# Mutating a minibinder against a bacterial putative restriction endonuclease

An arginine stands on a target loop at the rim of this site, a positive charge beside a largely hydrophobic stretch of strands and helices. The target is a bacterial putative restriction endonuclease domain-containing protein, possibly just one domain of it, and the binder is a 65-residue minibinder. Every structure and binding outcome here is a computer prediction, with nothing measured in a laboratory.

Target sequence: MATEVIPKLTYEEFRQLPEDGKRYELIHGEVHLTPSATTKHQCVLQNLSSSLGPFVIKNGLGEVWTAPLDVRLSHDTAVQPDLIFVSKARANIIQENYIDGAPDLVVEILSPSTAAHDRATKLRPSRS

Starting binder: MEPVEVYIYARRGDELVLVFVLTYDDGSARPTSKTYYSADDVSAYVDSDGNIVIRLRDNIYIKIR

The two are predicted to dock like this:
């Protein structure tokens, strides 16, 4: 009996998938559903962004974004970090609908229900 | 307890490397513990005021209270 082959996607193919109202990430060619955030996750995010955002603006360092926003890390990997900083010198990676390359700073907030999964797959330096 | 972990990554070349993990217990507004990592040209430390400082390339310093 042949095992079903699940084709891996490039980011360009991933972007072509129909919209269904859910958020997804692409990790080494595989589509992963992003769970809805909890209020605790939002509280931590708000605390961090209210510190980082004004600091970046005050010092003219670049741009800060929060999810949802795709960050394309490779042809087959695109994630949506909770908090993103891109320096002025690297503004060229900012595209209309995604960030095209590794940002200068990324923050991920992991709840107990997602922590093991995200650490195993999402931002591991598997290529090192 | 149900701790929340915050992973902070900085760019090194084309990759993201982990520089800090912050732990929050019971929805605290401030982290309860801090674990940092370092690489040759990207580092993090805690300053005298207790802020987390992340040194990035091009003499950029990010401060998180």
């Amino acid at each position: 009996m042949a095992t079903e082959v699940i084709p891996k996607l490039t980011y360009e193919e991933f972007r072509q998938l129909p919209e269904d109202g859910k958020r997804y990430e692409l990790i080494h060619g595989e589509v992963h559903l992003t769970p809805s955030a909890t209020t605790k996750h939002q509280c931590v995010l708000q605390n961090l962004s209210s510190s980082l955002g004004p600091f970046v603006i005050k010092n003219g360092l670049g741009e800060v974004w929060t999810a949802p926003l795709d960050v394309r890390l490779s042809h087959d990997t695109a994630v949506q970090p909770d908090l993103i900083f891109v320096s002025k010198a690297r503004a060229n990676i900012i595209q209309e609908n995604y960030i095209d390359g590794a940002p200068d700073l990324v923050v991920e907030i992991l709840s107990p229900s997602t922590a093991a999964h995200d650490r195993a797959t999402k931002l591991r330096p598997s290529r090192s | 307890m149900e701790p929340v972990e915050v992973y902070i990554y900085a760019r090194r070349g084309d990759e993201l490397v982990l520089v800090f993990v912050l732990t929050y217990d019971d929805g605290s507004a401030r982290p309860t513990s801090k674990t940092y990592y370092s690489a040759d040209d990207v580092s993090a430390y805690v300053d005298s005021d207790g802020n987390i400082v992340i040194r990035l390339r091009d003499n950029i310093y990010i401060k998180i209270r």

The binder's first strand pairs with the target, making backbone hydrogen bonds to the target's Asp104, Val106, Glu108 and Leu110. Its later strands cover the target's Leu52, Phe55, Phe85 and Leu105. Each candidate is built on the baseline, the best design so far, and its mutations carry forward only if it ranks better.

1. What does E5D/L16K do? The binder's Glu5 pairs with the backbone of target Leu110 and forms a salt bridge with target Arg119, while its Leu16, on the second strand, rests against target Ala102, Pro103 and Val106. The candidate ranks far worse. It cannot be placed reliably on the target, so its contacts are unknown. Putting a charged lysine on a nonpolar patch is a plausible cost, but the shorter aspartate may contribute.

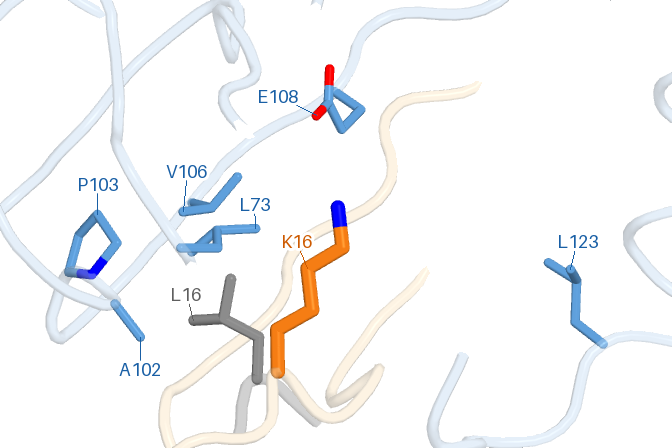
L16K is shown near target Ala102, Pro103 and Val106, with the old side chain gray, the new one orange and target residues blue. Each close-up shows one of several predicted models, with close polar atoms joined by dashes; the description keeps to bonds found in a majority of the models.

2. How does D14E/I62A fare, when the binder's loop residue Asp14 only grazes target Ala102 and its Ile62, on the sixth strand, sits against target Leu52, Phe85 and Leu105? The pair is predicted to weaken binding. Glu14 remains peripheral, and Ala62 keeps only a faint contact with Leu52. The likelier cause is that alanine is too small to cover this hydrophobic cluster.

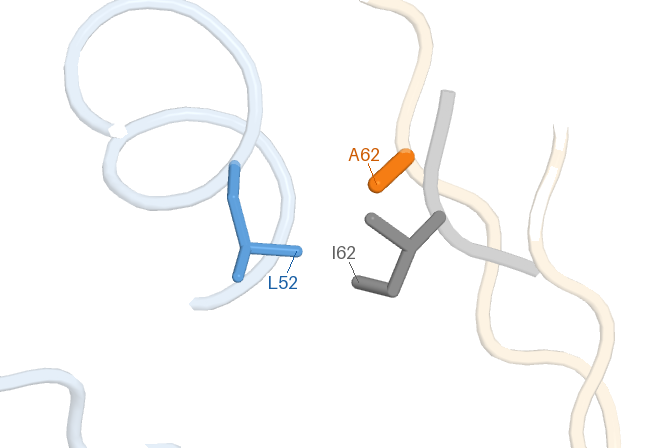
I62A appears beside target Leu52, with the old binder laid onto the new pose.

3. Does P3K matter, in a binder loop where Pro3 just brushes target Pro112? This candidate ranks better and becomes the baseline. Lys3 now lies against Pro112, while the binder's Glu2 gives up its contact there. Replacing a rigid proline may let the chain settle more comfortably ahead of the first strand, though the small exchange of contacts does not establish why.

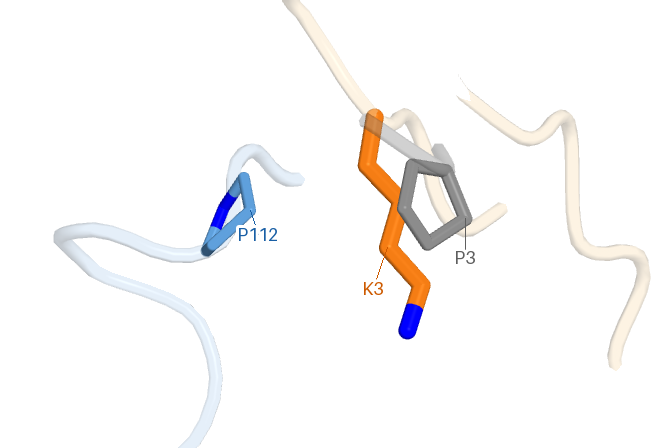
P3K is shown next to target Pro112.

4. What follows from E2L/R65Y, near the binder's two ends? Its Glu2 now skims target Thr38 and Lys40, and its Arg65 makes a backbone hydrogen bond to target Ser51. The calculation disfavors the pair. Leu2 hardly reaches Lys40, Tyr65 keeps the backbone bond, and binder Lys3 leaves target Pro112. Trading charged residues for more hydrophobic ones may bring nothing when they find no surface to cover.

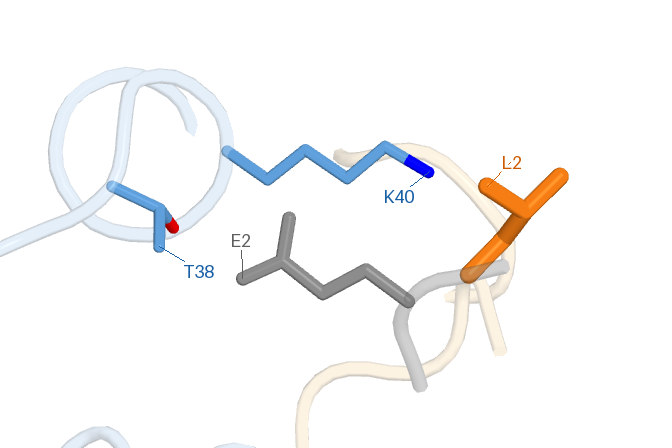
E2L is drawn with target Thr38 and Lys40.

5. How does the binder's first strand take Y9W/R11M? Tyr9 contacts target Val106, Glu108 and Leu123. Arg11 touches target Ala102 and Pro103 and forms a salt bridge with target Asp104, close to the like charge of target Arg90. The result ranks worse. Trp9 exchanges Glu108 for target Ala120 and Arg124, while Met11 sheds the repulsion, the salt bridge and the Pro103 contact. Flexible methionine may return too little for what is lost, although neither mutation is tested alone.

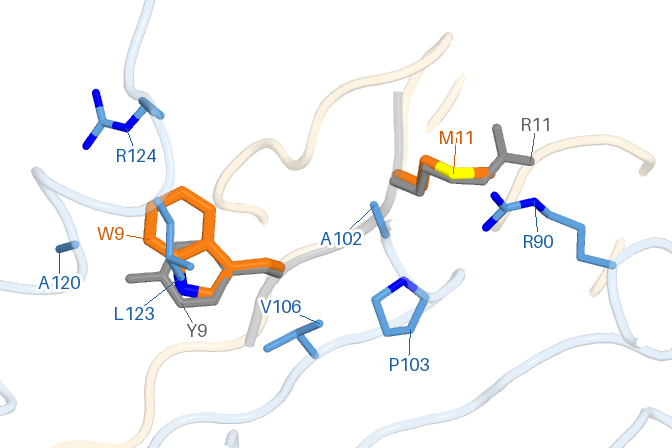
Y9W/R11M is shown among target Arg90, Ala102, Val106, Ala120, Leu123 and Arg124.

6. What about Y7R/R11Y? The binder's Tyr7 pairs with the backbone of target Glu108 and leans on target Leu110, while its Arg11 holds the salt bridge to target Asp104. Predicted binding weakens. Arg7 keeps the old contacts, but Tyr11 loses the salt bridge and reaches target Val106, Pro125 and the backbone of Leu123. Binder Leu16 shifts off target Ala102 and Val106, so the new ring may disturb its neighbor, though Arg7 could also be responsible.

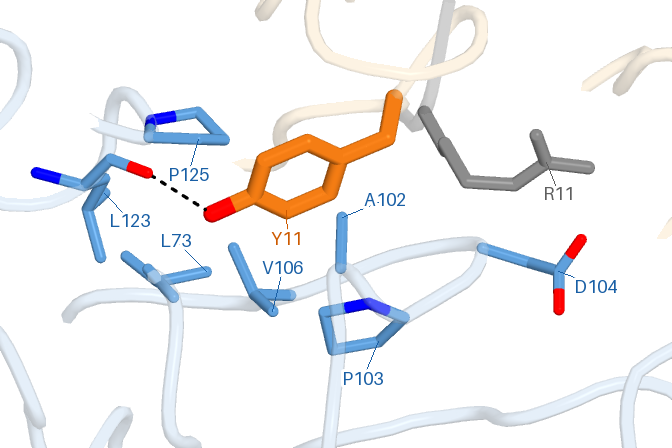
R11Y is drawn with target Asp104, Val106, Leu123 and Pro125.

7. Where does E5D/Y7E land, given that the binder's Glu5 and Tyr7 pair with the backbone at target Leu110 and Glu108, and the ring lies on Leu110? It ranks worse than the baseline. Both new acids form salt bridges with target Arg119, and Glu7 also reaches target Arg124, yet binder Tyr9 loses its packing against target Val106 and Glu108. Salt bridges compete with water and may not repay the lost packing.

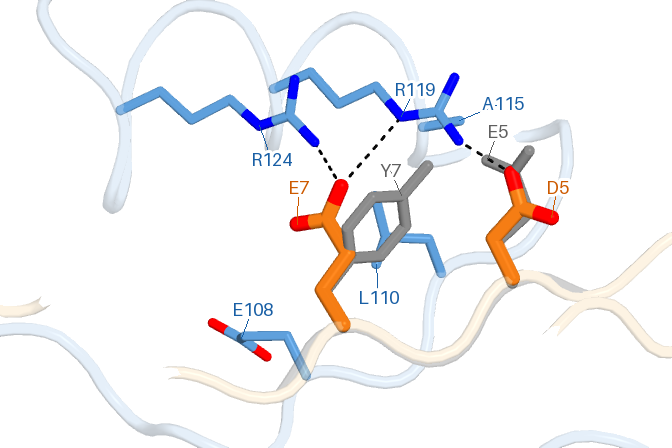
E5D/Y7E appears with target Glu108, Leu110, Arg119 and Arg124.

8. What comes of E2F/L16M? The binder's Glu2 lightly touches target Thr38 and Lys40, and its Leu16 nestles against target Leu73, Ala102 and Val106. This candidate is disfavored by the calculation. Phe2 takes the place of binder Lys3 on target Pro112, and Met16 trades Leu73 for target Pro103 and Leu105. Branched leucine may fit this patch more snugly, but the two effects cannot be separated.

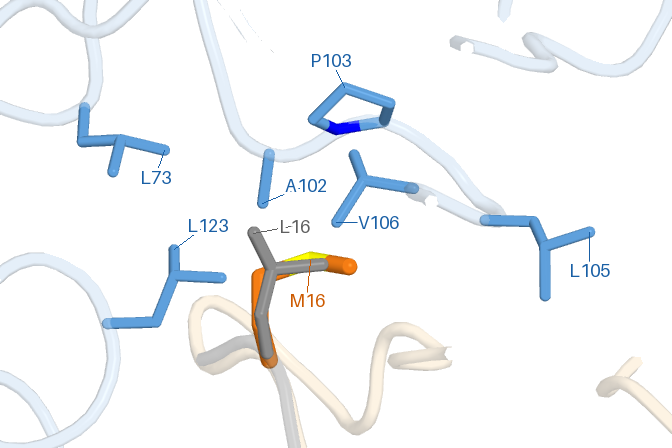
L16M is shown among target Leu73, Ala102, Pro103, Leu105 and Val106.

9. Do the conservative mutations I8V/K63R make a difference? The binder's Ile8, on the first strand, meets target Leu105 and Val107, and its Lys63, on the sixth, lies along target Phe55. Together they are predicted to weaken binding. Both new residues keep the same partners, so the contacts offer no explanation, though valine is a carbon smaller and might fill the space less well.

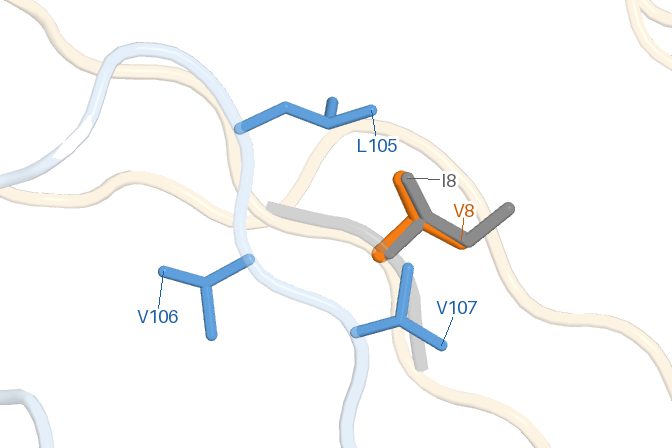
I8V is drawn against target Leu105, Val106 and Val107.

10. What happens with D26A, at a binder loop residue that has no lasting contact with the target? The candidate ranks worse. Ala26 makes no steady contact either, but nearby binder Ser28 loses its backbone hydrogen bond to target Lys40. Aspartate often stabilizes turns, so it may act indirectly by holding this loop in shape.

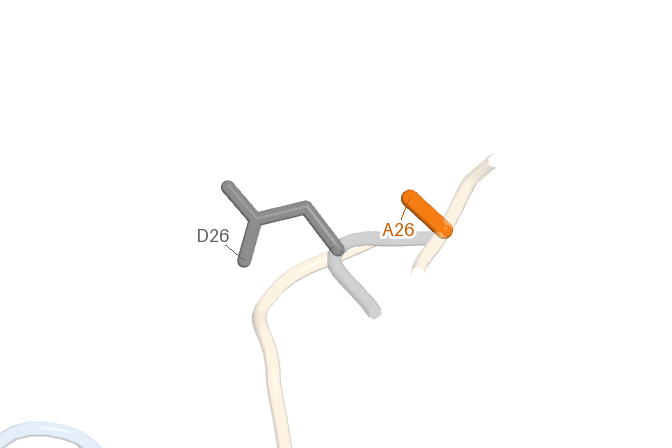
D26A is shown with no target residue close enough to draw.

11. How does Y24I/Y61W compare? The binder's Tyr24, on the second strand, covers target Lys40 and Val44, while its Tyr61, on the sixth, only grazes target Phe55 and Leu61. The calculation strongly disfavors it. Ile24 retains only Val44, and Trp61 hydrogen-bonds to target Ser51 and presses against target Leu52, Phe55 and Leu105. Binder Ile8, Ser28 and Ile62 lose contact with target Leu105, Lys40 and Phe85, respectively. The bulky tryptophan may displace established packing, though removing Tyr24 could matter as much.

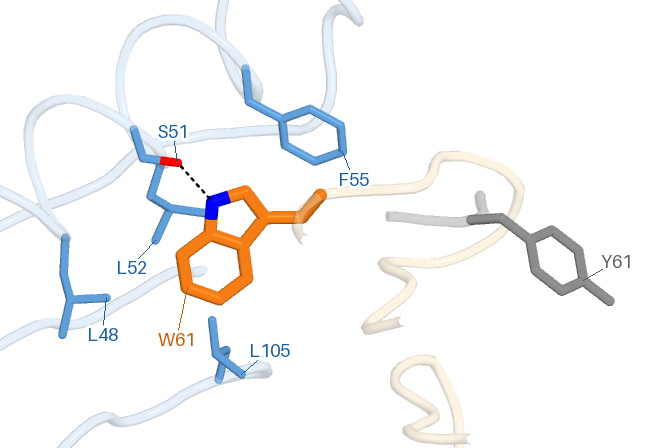
Y61W appears with target Ser51, Leu52, Phe55 and Leu105, with the old binder laid onto the new pose.

12. What does a larger ring do in Y7W, where the binder's Tyr7 pairs with target Glu108 and rests on target Leu110? It ranks worse. Trp7 keeps both the backbone pairing and the packing, which leaves the result unexplained by contacts. Tyrosine's size or hydroxyl group may simply suit this partly polar surface better.

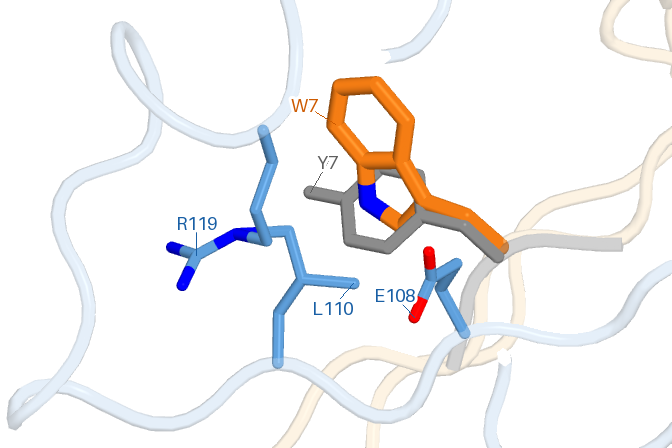
Y7W is drawn with target Glu108, Leu110 and Arg119.

13. How is Y9I/K63F received, with the binder's Tyr9 lying on target Val106, Glu108 and Leu123 and its Lys63 on target Phe55? The ranking is about unchanged, and the baseline stays. Ile9 no longer reaches Leu123, while Phe63 remains on Phe55. Elsewhere, binder Ile62 gains Phe55 and binder Ile8 loses target Leu105, among other shifts, so gains and losses may cancel.

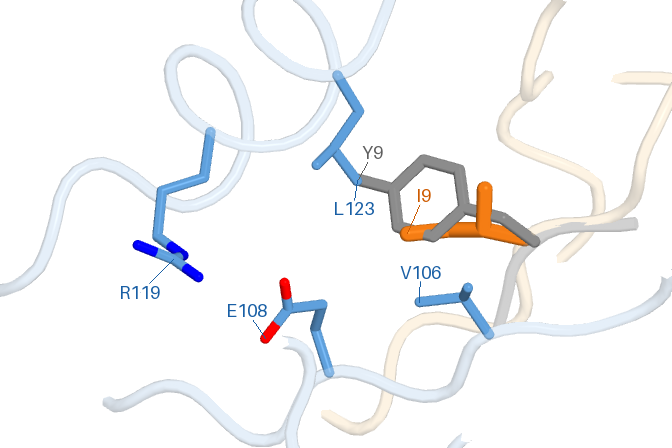
Y9I is shown beside target Val106, Glu108 and Leu123.

14. What if Y7I/Y9W replaces both tyrosines of the binder's first strand, Tyr7 on target Leu110 and Tyr9 on target Val106, Glu108 and Leu123? Binding is predicted to weaken. Ile7 still touches Leu110, and Trp9 again swaps Glu108 for target Ala120 and Arg124. Losing Tyr7 is a reasonable suspect, since its earlier replacements are also disfavored, but this pair does not isolate it.

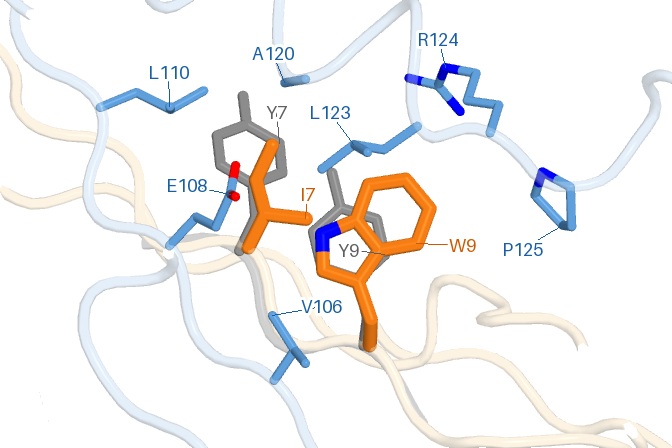
Y7I/Y9W appears among target Val106, Leu110, Ala120, Leu123 and Arg124.

15. How does Y7R behave alone, replacing the binder ring that lies on target Leu110? The calculation disfavors it. Arg7 preserves that contact and the backbone pairing with target Glu108, while binder Lys3 slips off target Pro112. A flexible, charged chain may cover leucine less well than tyrosine does, and this mutation could account for some of the setback in candidate 6.

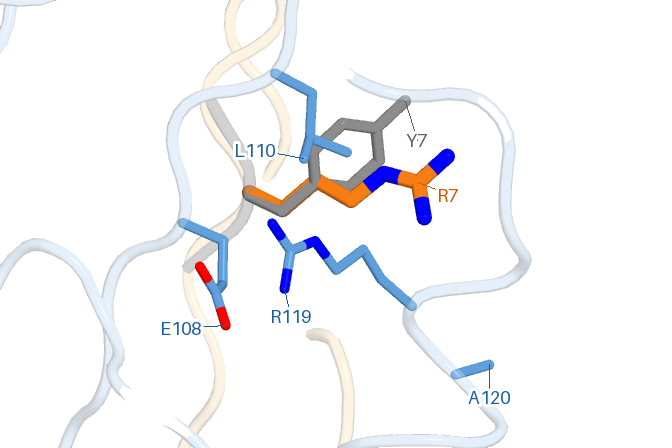
Y7R is drawn with target Glu108, Leu110, Arg119 and Ala120.

16. What is the effect of I54M on the binder's fifth strand, where Ile54 touches target Leu105? This candidate ranks worse. Met54 still meets Leu105, and binder Leu56 and Ile60 even gain contacts with target Leu105 and Phe85, respectively. Isoleucine's branched shape favors strands and may support this region better than methionine's flexible chain.

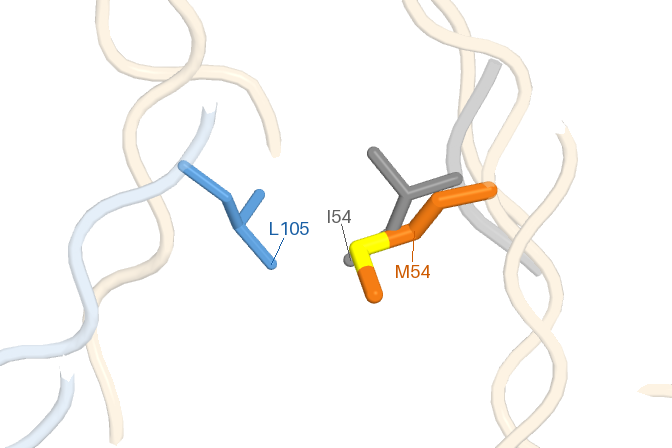
I54M is shown against target Leu105.

17. Does E5K/D14P shift the prediction? The binder's Glu5 pairs with the backbone of target Leu110, and its Asp14 skirts target Ala102 and Pro125. The candidate ranks about level and is not kept. Lys5 maintains the pairing and Pro14 stays peripheral, suggesting that position 5 works mainly through its backbone. Binder Lys3 leaves target Pro112 without evident cost.

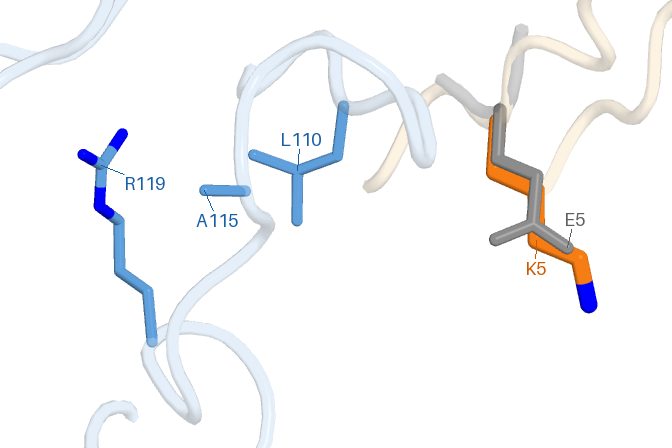
E5K appears with target Leu110, Ala115 and Arg119.

18. What does Y9W/R11L bring? The binder's Tyr9 lies on target Val106, Glu108 and Leu123, and its Arg11 contacts target Ala102 and Pro103, attracted by target Asp104 and repelled by target Arg90. The pair is predicted to strengthen binding and becomes the baseline. Trp9 covers Val106, Leu123 and target Ala120. Leu11 loses both charge interactions but rests against Arg90, Pro103 and Asp104 with its backbone pairing intact, and binder Ala29 gains a backbone hydrogen bond to target Asn47. Candidate 5 differs only in having Met11, so leucine makes the difference between them, perhaps by fitting against Pro103. Whether Trp9 itself helps remains open.

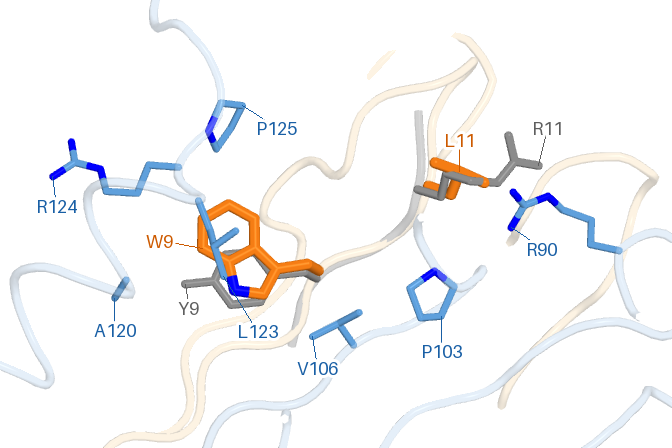
Y9W/R11L is shown among target Arg90, Pro103, Val106, Ala120 and Leu123.

The best design overall carries P3K/Y9W/R11L. It ranks better than the start, and its interface is predicted with confidence.

Final binder: MEKVEVYIWALRGDELVLVFVLTYDDGSARPTSKTYYSADDVSAYVDSDGNIVIRLRDNIYIKIR

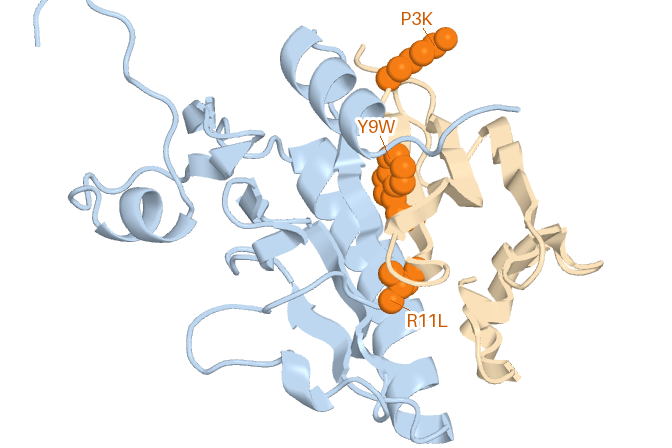
The whole final complex shows the target in pale blue and the binder in pale orange, with side chains that differ from the start as orange spheres.

The predictions favor a binder whose positions 5, 7, 9 and 11 pair by backbone with the target strand from Asp104 to Leu110. Tyrosine is preferred at position 7, over target Leu110, and tryptophan at 9 is favored in combination with leucine at 11, where a salt bridge is dispensable. Lysine ranks above proline at position 3, although its contact with target Pro112 is absent from the final design.

Around that strand, the predictions favor keeping branched hydrophobic side chains at binder positions 8, 16, 54 and 62, facing target Leu52, Phe85 and Leu105 through Val107, along with the binder's Tyr24 and the loop residue Asp26. They caution against a charge at 16, a small residue at 62 and extra bulk at 61, though each of those warnings comes from paired mutations. Added salt bridges or larger contact patches are not favored when they come at the expense of existing packing.